Changing an antibody against a Robinsoniella DNA ligase

The target is the ATP-dependent DNA ligase of Robinsoniella, possibly a single domain of it, with residues written unprefixed: MANEEYIVTGYIYKVRNIYSLVLGRYRNGRLLYKGHITLGVSAGVIKTLVPTGRNPFSILPKGNENAIWVAHQVCTVEYIPNTKGAMRQPVFKGMRLDVYPEEVEE

The starting antibody Fv, with heavy (H:) and light (L:) chains each numbered sequentially, is: VH: EVKLVESGGGLGQPGGSLRLSCATSGFEFGNYIMNWARQPPGKALEWLGFIMSKLYDSTTEYSASVKGRFTISRDNSQGILYLQMNTLRAEDSATYYCARQKGRALAYWGQGTSVTVSS VL: DVLMTQTPLSLPVSLGDQASISCRFSQSLLLSGGIIYVEWYLQKSGQSPKLLIYKTSNRASGVPDRFSGSGSGTDFTLKISRVEAEDLGVYYCFQKLKDSATFGGGTKLEIK

Backbone model:
Amino acid sequence: MANEEYIVTGYIYKVRNIYSLVLGRYRNGRLLYKGHITLGVSAGVIKTLVPTGRNPFSILPKGNENAIWVAHQVCTVEYIPNTKGAMRQPVFKGMRLDVYPEEVEE
Amino acid sequence: EVKLVESGGGLGQPGGSLRLSCATSGFEFGNYIMNWARQPPGKALEWLGFIMSKLYDSTTEYSASVKGRFTISRDNSQGILYLQMNTLRAEDSATYYCARQKGRALAYWGQGTSVTVSS
Amino acid sequence: DVLMTQTPLSLPVSLGDQASISCRFSQSLLLSGGIIYVEWYLQKSGQSPKLLIYKTSNRASGVPDRFSGSGSGTDFTLKISRVEAEDLGVYYCFQKLKDSATFGGGTKLEIK
Repeated sequence: MANEEYIVTGYIYKVRNIYSLVLGRYRNGRLLYKGHITLGVSAGVIKTLVPTGRNPFSILPKGNENAIWVAHQVCTVEYIPNTKGAMRQPVFKGMRLDVYPEEVEE
Repeated sequence: EVKLVESGGGLGQPGGSLRLSCATSGFEFGNYIMNWARQPPGKALEWLGFIMSKLYDSTTEYSASVKGRFTISRDNSQGILYLQMNTLRAEDSATYYCARQKGRALAYWGQGTSVTVSS
Repeated sequence: DVLMTQTPLSLPVSLGDQASISCRFSQSLLLSGGIIYVEWYLQKSGQSPKLLIYKTSNRASGVPDRFSGSGSGTDFTLKISRVEAEDLGVYYCFQKLKDSATFGGGTKLEIK
């Protein structure tokens, strides 16, 4: 299992208090889209997020048309790494108050 | 090419002030966290502080050794990082470096500028 | 600081030797759910520091594969599999926290 830091950039409401967080990381000053995380995300976490209304990605990533964009925060995700560096079976492990979003680099 | 060039070093007096500059080129300066570090002659590197990007309100943090005496600022339009050094002490004698942060790493460093504070 | 210890302070070697440098943190720095990353720098005589390893184990661009970083929790290691003359100098481990950062005391890699 790997534990890694990701930027929370937004969320997507699914149904019945099920939410996905929209993840990002910086690469050389650019914010890159890193997919979604749903497992472990509570409505309580969503209530702490502050909407901004602004898509932070240069191109709207597919599957995020209904995203609610938020002030950036950092979270920890646990997952099974593959050889391509993608997250397999990711689980939200909590928000990080001890890391600035711009310090989260690929 | 990322380039960082420190200047403004020289001889200072105890209790006096100096202002160091770090001229940058080859990147979008305002988007990066910038750091200052120093190295007294023959001694280890010492981190001094950082200033966040303009996107995050240019918040600063300092090491305990310089907090209250040194101030980091930035001119994002000119791409210049500053270190204002007040209330100089002999132990501030060192080579001073600016560095651009990537993630948490200090990935790019200038060549340094020397400060000597007379005793 | 008292929170980080780099060892050894001096590491005399012959060319071709394997070298190993350690950086340790106090357990009190482990935050709940926190991840400690260590960076490694080489400073050659008369030069600025250069980044070797970031996020504990990733080589920076242009760094030879004889350099490897490893560790987790509070214990971190830099290894050089076969020391070459260009590797001589002072090595520093580094950790950045939200509101502070620390360099290790340095390790001078030098010829016996």

Every structure and binding outcome here is computed, and nothing was measured.

1. The first variant changes H:Phe50 to Asn, H:Ser53 to Asp, H:Leu55 to Pro and L:Tyr37 to Glu. In CDR-H2 of the parent, the best design so far, H:Phe50 rests on Tyr100, H:Ser53 hydrogen-bonds to Glu102 and H:Leu55 grazes Tyr26. In CDR-L1, L:Tyr37 brushes Asn3, Glu4 and Glu5. Our calculations indicate that the set strongly disfavors complex formation. No reliable pose emerges, but new carboxylates beside target glutamates would plausibly be repelled. The parent stays.

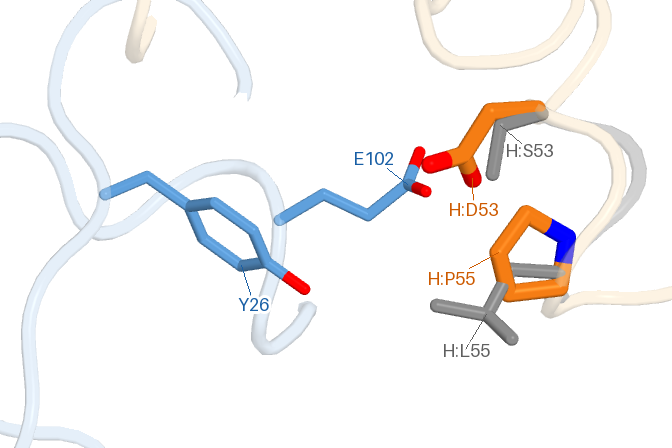
H:Ser53 to Asp and H:Leu55 to Pro, overlaid on the parent's pose near Tyr26 and Glu102, with old side chains gray, new ones orange and target residues blue. Here and below, any dashes link polar atoms that lie close in one sampled model; a bond that most other predictions lack is treated as absent in the text.

2. Next come H:Leu55 to Gly, H:Arg104 to Ile and L:Leu31 to Phe. H:Arg104, in CDR-H3, forms a salt bridge with Glu5 and lies against Val99 and Glu103, close to the like-charged Arg96. H:Leu55 grazes Tyr26, and L:Leu31 meets Asp98. With these installed, the binder is predicted to be inferior, so the parent stays. L:Phe31 still meets Asp98, H:Gly55 has no stable contact, and H:Ile104 keeps only Glu103. Losing the salt bridge probably costs more than escaping Arg96 returns.

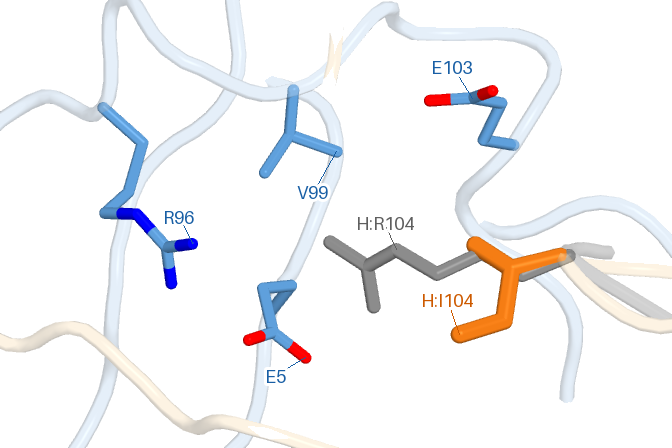
H:Arg104 to Ile, with Glu5, Arg96, Val99 and Glu103.

3. This variant changes H:Gly103 to Asn and L:Asp99 to Asn. The glycine skims Glu102, Glu103 and Glu105, while the aspartate, in CDR-L3, hydrogen-bonds to Tyr100. The pair is likely about neutral for binding and is not kept. H:Asn103 gains hydrogen bonds with Glu105, but L:Asn99 lets go of Tyr100 and H:Lys102 stops packing on Glu105. The gains and losses may cancel.

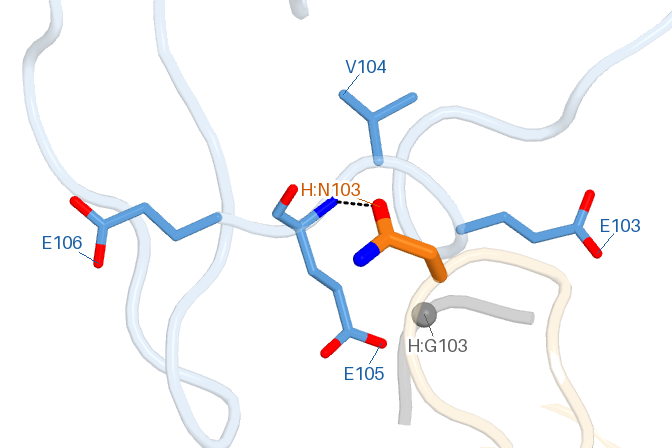
H:Gly103 to Asn, with Glu103, Val104, Glu105 and Glu106.

4. Within CDR-H2, we have H:Met52 to Arg and H:Tyr56 to Thr. The methionine lies against Tyr100 and Glu102, and the tyrosine against Pro101 and Glu102, at the start of a target helix. Predicted affinity improves, and this variant becomes the parent. H:Arg52 keeps the Tyr100 contact and adds a salt bridge to Glu102, while H:Thr56 only brushes Glu102. Arginine offers methionine's long reach with a positive tip, making it the likelier source of the gain, though the changes are not tested separately.

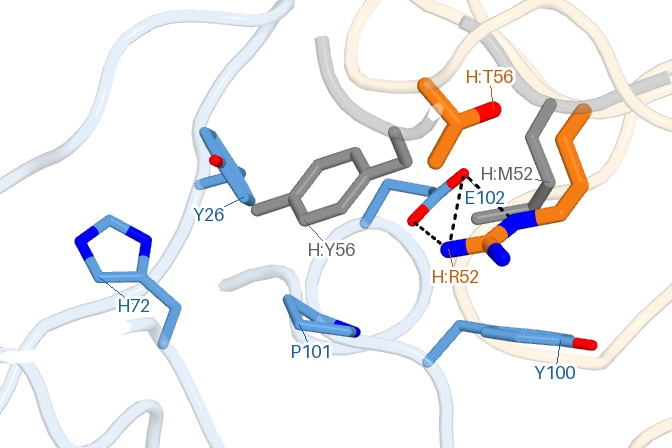
H:Met52 to Arg and H:Tyr56 to Thr, with Tyr26, His72, Tyr100, Pro101 and Glu102.

5. The changes are H:Ile33 to Asp, L:Lys98 to Arg and L:Asp99 to Glu. H:Ile33, in CDR-H1, sits against Glu102 and Glu103. L:Lys98 hydrogen-bonds to the Leu97 backbone and lies along Asp98 and Tyr100, and L:Asp99 bonds to Tyr100. Our calculations indicate that these strongly disfavor the complex, and the parent stays. There is no dependable pose to inspect. The light-chain changes preserve charge, so suspicion falls on the aspartate placed against the glutamates.

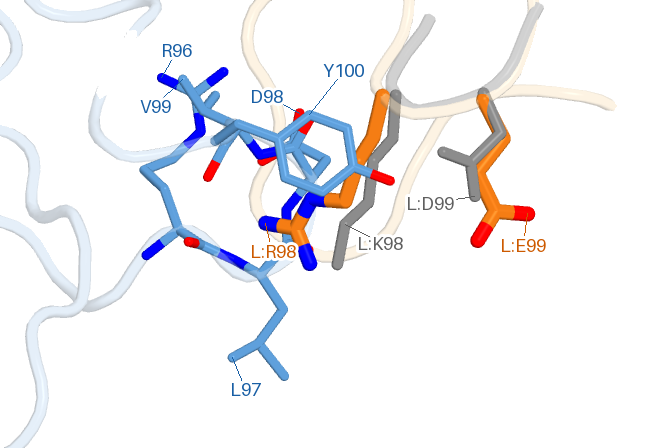
L:Lys98 to Arg and L:Asp99 to Glu, overlaid on the parent's pose beside Arg96 through Tyr100.

6. Here the changes are H:Gln101 to Leu, H:Gly103 to Asn, L:Tyr37 to Ser and L:Ala101 to Gly. H:Gln101 hydrogen-bonds to Glu103, and the H:Gly103 backbone to Glu105. L:Tyr37 skims Asn3, Glu5 and Arg96, while L:Ala101 has no stable contact. The resulting binder is expected to be inferior and is dropped. H:Asn103 bonds to the backbones of Glu103 and Glu105, and neither new light-chain residue engages the target. H:Leu101 merely leans on Glu103, and H:Ser53 loses a hydrogen bond to Glu102. Depriving these carboxylates of polar partners may explain the decline.

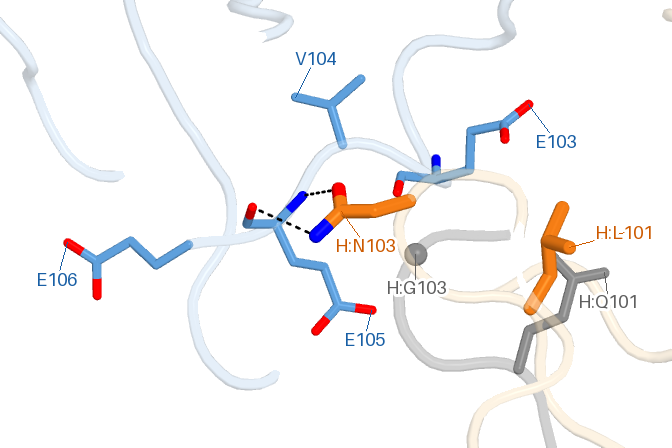
H:Gly103 to Asn and H:Gln101 to Leu, with Glu103, Val104, Glu105 and Glu106.

7. This variant combines H:Asp57 to Gly, H:Gly103 to Leu, H:Arg104 to Gly and H:Ala105 to Gly. H:Gly103 bonds to Glu105 and H:Arg104 pairs with Glu5, while the other two make no lasting contact. The combination is likely detrimental to binding, and the parent stays. The pose shifts, with H:Leu103 against Glu5 and Glu103, and the backbones of H:Leu103 and H:Gly104 bonding to Glu103. The Glu5 salt bridge and the bond from L:Lys98 to Leu97 disappear. Adjacent glycines may also loosen CDR-H3.

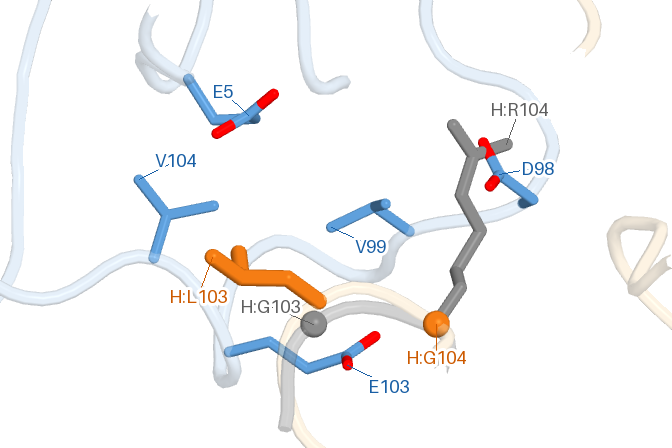
H:Gly103 to Leu and H:Arg104 to Gly, with the parent overlaid on the new pose near Glu5, Asp98, Val99, Glu103 and Val104.

8. Now take H:Leu55 to Tyr, H:Thr56 to Glu and H:Gln101 to Arg. The old residues respectively rest on Tyr26, brush Glu102 and hydrogen-bond to Glu103. Predicted affinity weakens sharply, so the parent stays. No trustworthy pose is found. H:Glu56 could repel Glu102, and H:Arg101, despite its suitable charge, may be too long for the glutamine's place.

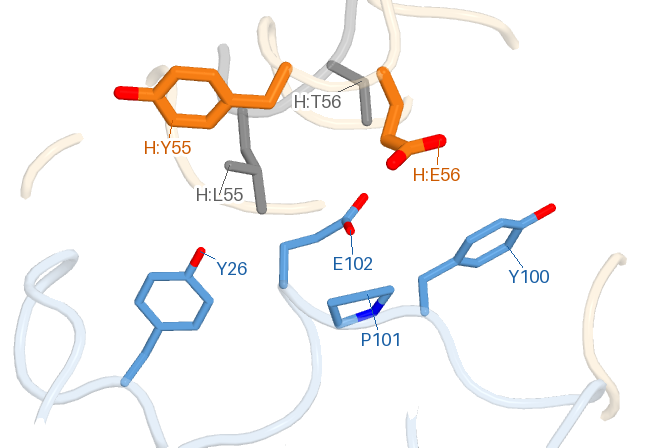
H:Leu55 to Tyr and H:Thr56 to Glu, with Tyr26, Tyr100, Pro101 and Glu102.

9. The light chain takes L:Tyr37 to Phe and L:Asp99 to Asn. The tyrosine skims Asn3, Glu5 and Arg96, and the aspartate bonds to Tyr100. Our calculations indicate that the pair disfavors complex formation, and it is not kept. L:Phe37 has no stable contact, but L:Asn99 retains the Tyr100 bond, unlike in variant 3. Elsewhere, H:Tyr32 moves from the Asn28 side chain to nearby backbone. These small differences do not clearly explain the result.

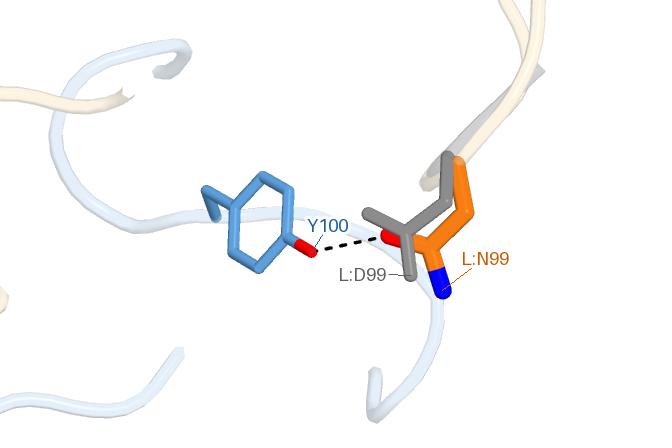
L:Asp99 to Asn, with Tyr100.

10. The changes are H:Arg52 to Val, H:Arg104 to Val, L:Lys98 to Asp and L:Asp99 to Arg. The arginines pair with Glu102 and Glu5, L:Lys98 runs along Leu97, Asp98 and Tyr100, and L:Asp99 bonds to Tyr100. With these installed, the binder is predicted to be far inferior, and the parent stays. In a shifted pose, the valines touch Tyr100 and Glu103 but both salt bridges are gone. L:Asp98 now faces the target's own Asp98. L:Arg99 lies against Asp98 and Tyr100, apparently without compensating for this poorer charge match.

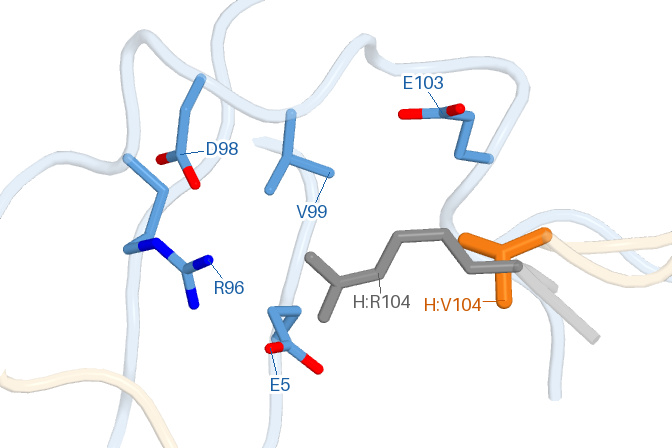
H:Arg104 to Val, with Glu5, Arg96, Asp98, Val99 and Glu103.

11. This variant pairs H:Arg104 to Ile with L:Ser32 to Arg. H:Arg104 holds the Glu5 salt bridge, and the serine, in CDR-L1, touches Asp98. The pair is likely very detrimental to binding and is discarded. Net charge is unchanged, yet no convincing pose remains. This suggests that the position of a positive charge matters, although the bulk of L:Arg32 could also contribute.

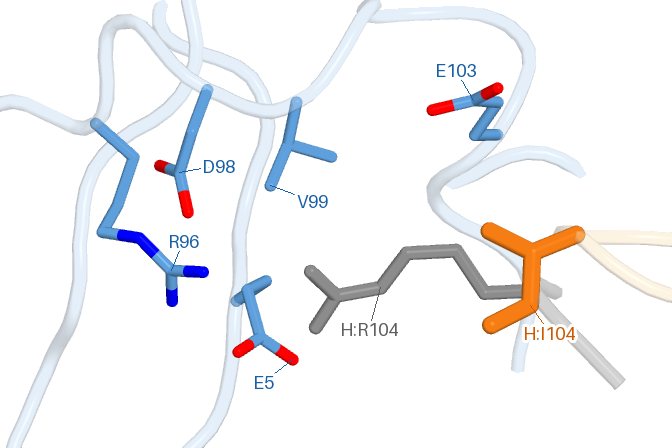
H:Arg104 to Ile, with Glu5, Arg96, Asp98, Val99 and Glu103.

12. Next are H:Tyr32 to Ala, H:Arg52 to Leu, H:Gln101 to Met and L:Lys96 to Thr. H:Tyr32 hydrogen-bonds to Asn28, H:Arg52 pairs with Glu102, and Glu103 receives a hydrogen bond from H:Gln101 and a salt bridge from L:Lys96. Predicted affinity falls steeply, and the parent stays. The pose is unresolved, plausibly because these neighboring glutamates lose their positive partners together.

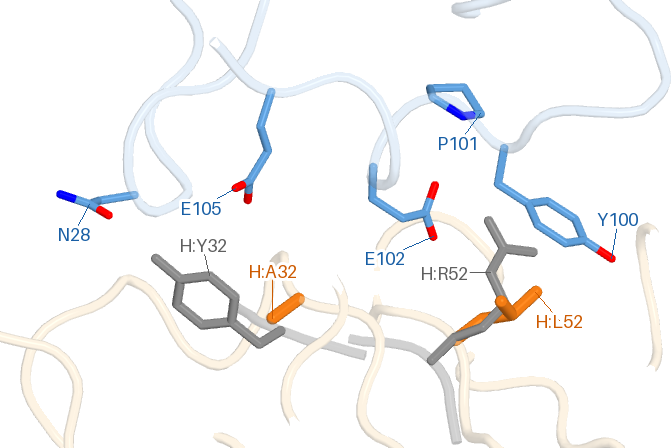
H:Arg52 to Leu and H:Tyr32 to Ala, with Asn28, Tyr100, Pro101, Glu102 and Glu105.

13. Here we have H:Arg52 to Ser, H:Lys102 to Ser and L:Tyr37 to Phe. H:Arg52 engages Tyr100 and Glu102, H:Lys102 grazes Glu105, and L:Tyr37 skims Asn3, Glu5 and Arg96. Our calculations indicate that the set disfavors the complex, so the parent stays. H:Ser52 still touches Tyr100, H:Ser102 grazes Glu105 and L:Phe37 brushes Glu5. The lost Glu102 salt bridge is a likely cause, though L:Phe37 also appears in the weaker variant 9.

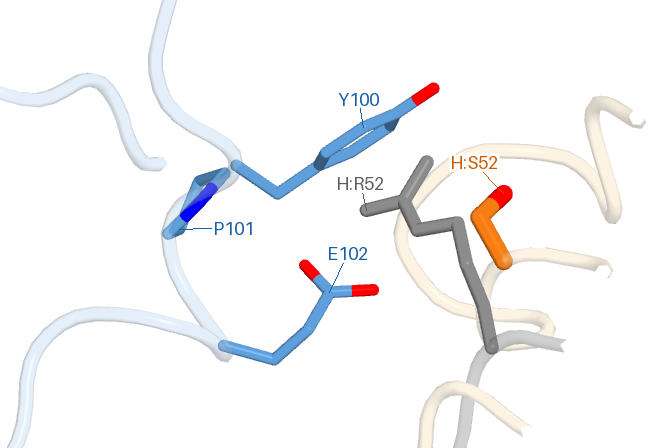
H:Arg52 to Ser, with Tyr100, Pro101 and Glu102.

14. This variant changes H:Tyr32 to Phe, H:Leu55 to Ala, L:Leu31 to His and L:Tyr37 to Leu. H:Tyr32 bonds to Asn28, H:Leu55 rests on Tyr26, L:Leu31 now has no stable contact, and L:Tyr37 skims Asn3, Glu5 and Arg96. With these installed, the binder is predicted to be superior and becomes the parent. H:Phe32 lies against Asn28 and Gly29, while the other new residues make no lasting contact. H:Asn31 gains a bond to the Gly29 backbone and H:Lys102 settles against Glu105, although H:Gly103 loses its bond there. CDR-H1 may fit this target loop better, but no change can be credited alone.

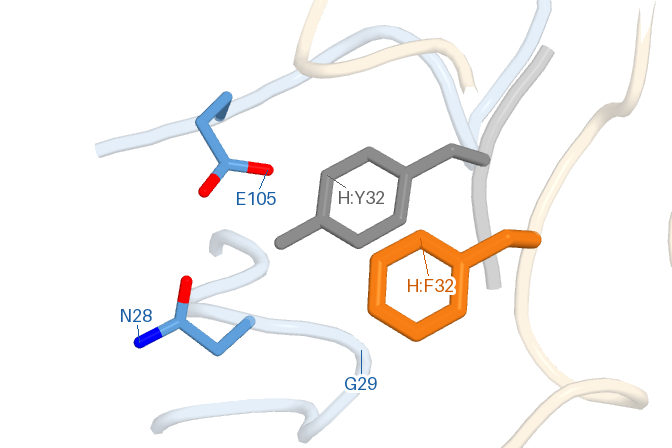
H:Tyr32 to Phe, with Asn28, Gly29 and Glu105.

15. The changes are H:Asn31 to Asp and H:Ser53 to Gly. The asparagine touches Gly29 and bonds to its backbone, while the serine bonds to Glu102 through both backbone and hydroxyl. The pair is likely very detrimental to binding, and the parent stays. Both replacements only graze their former partners. Aspartate lacks asparagine's side-chain hydrogen-bond donor and glycine lacks serine's, which probably explains the loss.

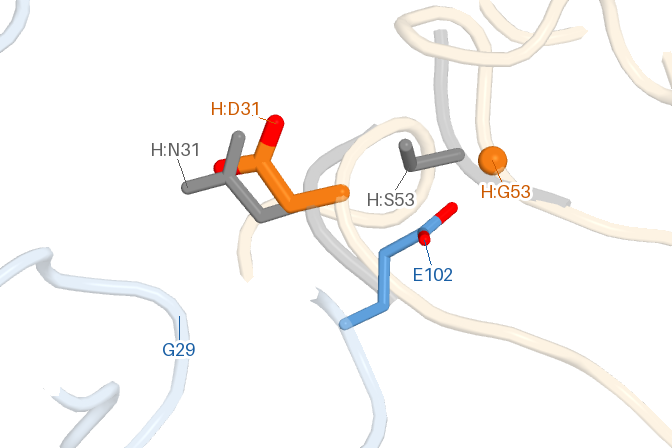
H:Ser53 to Gly and H:Asn31 to Asp, with Gly29 and Glu102.

16. Now come H:Arg100 to Lys, L:His31 to Phe, L:Ser32 to Arg and L:Lys98 to Arg. H:Arg100 brushes Asn28, the CDR-L1 pair has no stable contact in this parent, and L:Lys98 lies along Leu97, Asp98 and Tyr100. Predicted affinity weakens, and the parent stays. L:Arg98 keeps the Leu97 bond and adds a backbone bond to Asp98, while the other replacements do not engage. L:Gly33 gains a bond to Arg96, but H:Asn31 loses its bond to Gly29. That loss may matter, though the contacts give no clear explanation.

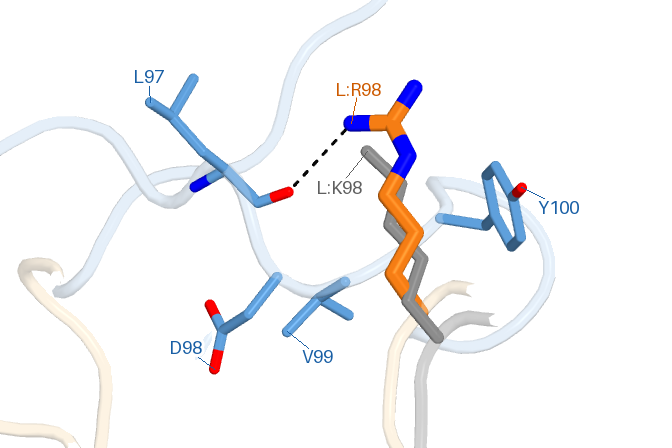
L:Lys98 to Arg, with Leu97, Asp98, Val99 and Tyr100.

17. This variant makes H:Thr56 to Tyr, H:Asp57 to Gly and L:Ser100 to Thr. H:Thr56 brushes Glu102, and the other two have no lasting contact. Our calculations indicate that the set favors complex formation, and it becomes the parent. The restored H:Tyr56 covers Pro101 and Glu102 as it did originally, but now also packs against and hydrogen-bonds to Tyr26 and His72. H:Lys102 gains a salt bridge to Glu105. H:Gly57 and L:Thr100 stay off the target, though glycine here, together with the earlier H:Ala55, may let the ring reach farther.

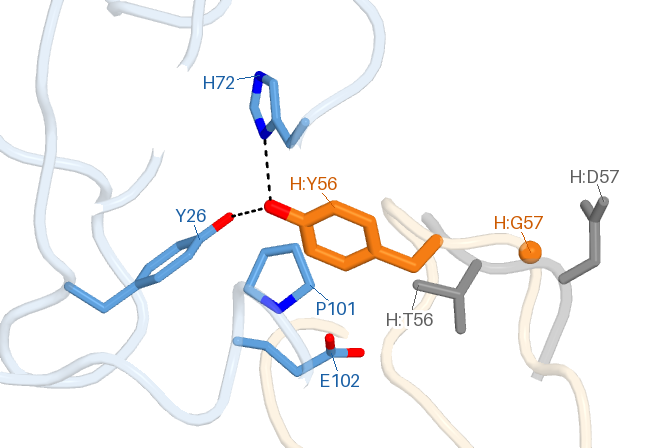
H:Thr56 to Tyr and H:Asp57 to Gly, with Tyr26, His72, Pro101 and Glu102.

Variant 17 is the best design overall, with a confidently modelled interface and far better predicted binding than the start. It carries H:Phe32, H:Arg52, H:Ala55, H:Gly57, L:His31, L:Leu37 and L:Thr100.

Its sequence is: VH: EVKLVESGGGLGQPGGSLRLSCATSGFEFGNFIMNWARQPPGKALEWLGFIRSKAYGSTTEYSASVKGRFTISRDNSQGILYLQMNTLRAEDSATYYCARQKGRALAYWGQGTSVTVSS VL: DVLMTQTPLSLPVSLGDQASISCRFSQSLLHSGGIILVEWYLQKSGQSPKLLIYKTSNRASGVPDRFSGSGSGTDFTLKISRVEAEDLGVYYCFQKLKDTATFGGGTKLEIK

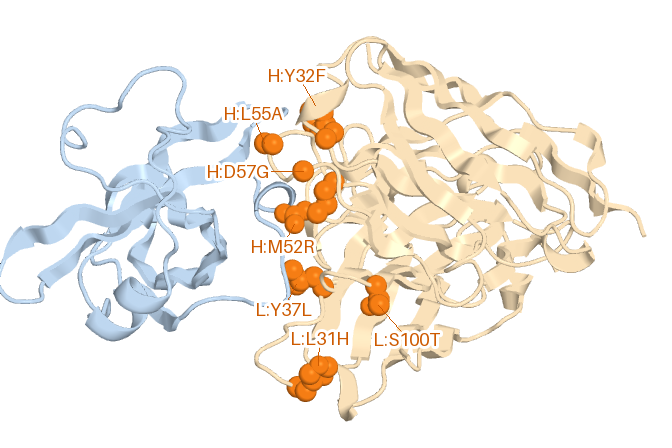
The final complex, with the target pale blue, the binder pale orange and side chains that differ from the start as orange spheres.

The predictions favor a binder that gives the target's glutamates well-placed positive charges and hydrogen-bond donors. Glu102 takes H:Arg52 and the small hydroxyl of H:Ser53, Glu103 takes H:Gln101 and L:Lys96, Glu5 takes H:Arg104, and Glu105 takes H:Lys102. Around these, the models favor nonpolar packing from H:Ile33 on Glu102 and Glu103, and aromatic rings from H:Phe50 on Tyr100, H:Phe32 on Asn28 and Gly29, and H:Tyr56 against Tyr26, His72 and Pro101. Polar side chains at H:Asn31, L:Lys98 and L:Asp99 supply hydrogen bonds to Gly29, Leu97 and Tyr100.

The predictions argue against putting new acids beside the target's carboxylates, removing either salt-bridging arginine, or stripping the donors from H:Asn31 and H:Ser53. Adding arginine elsewhere brings no predicted rescue. Because every variant combines changes, these preferences for individual positions remain inferences.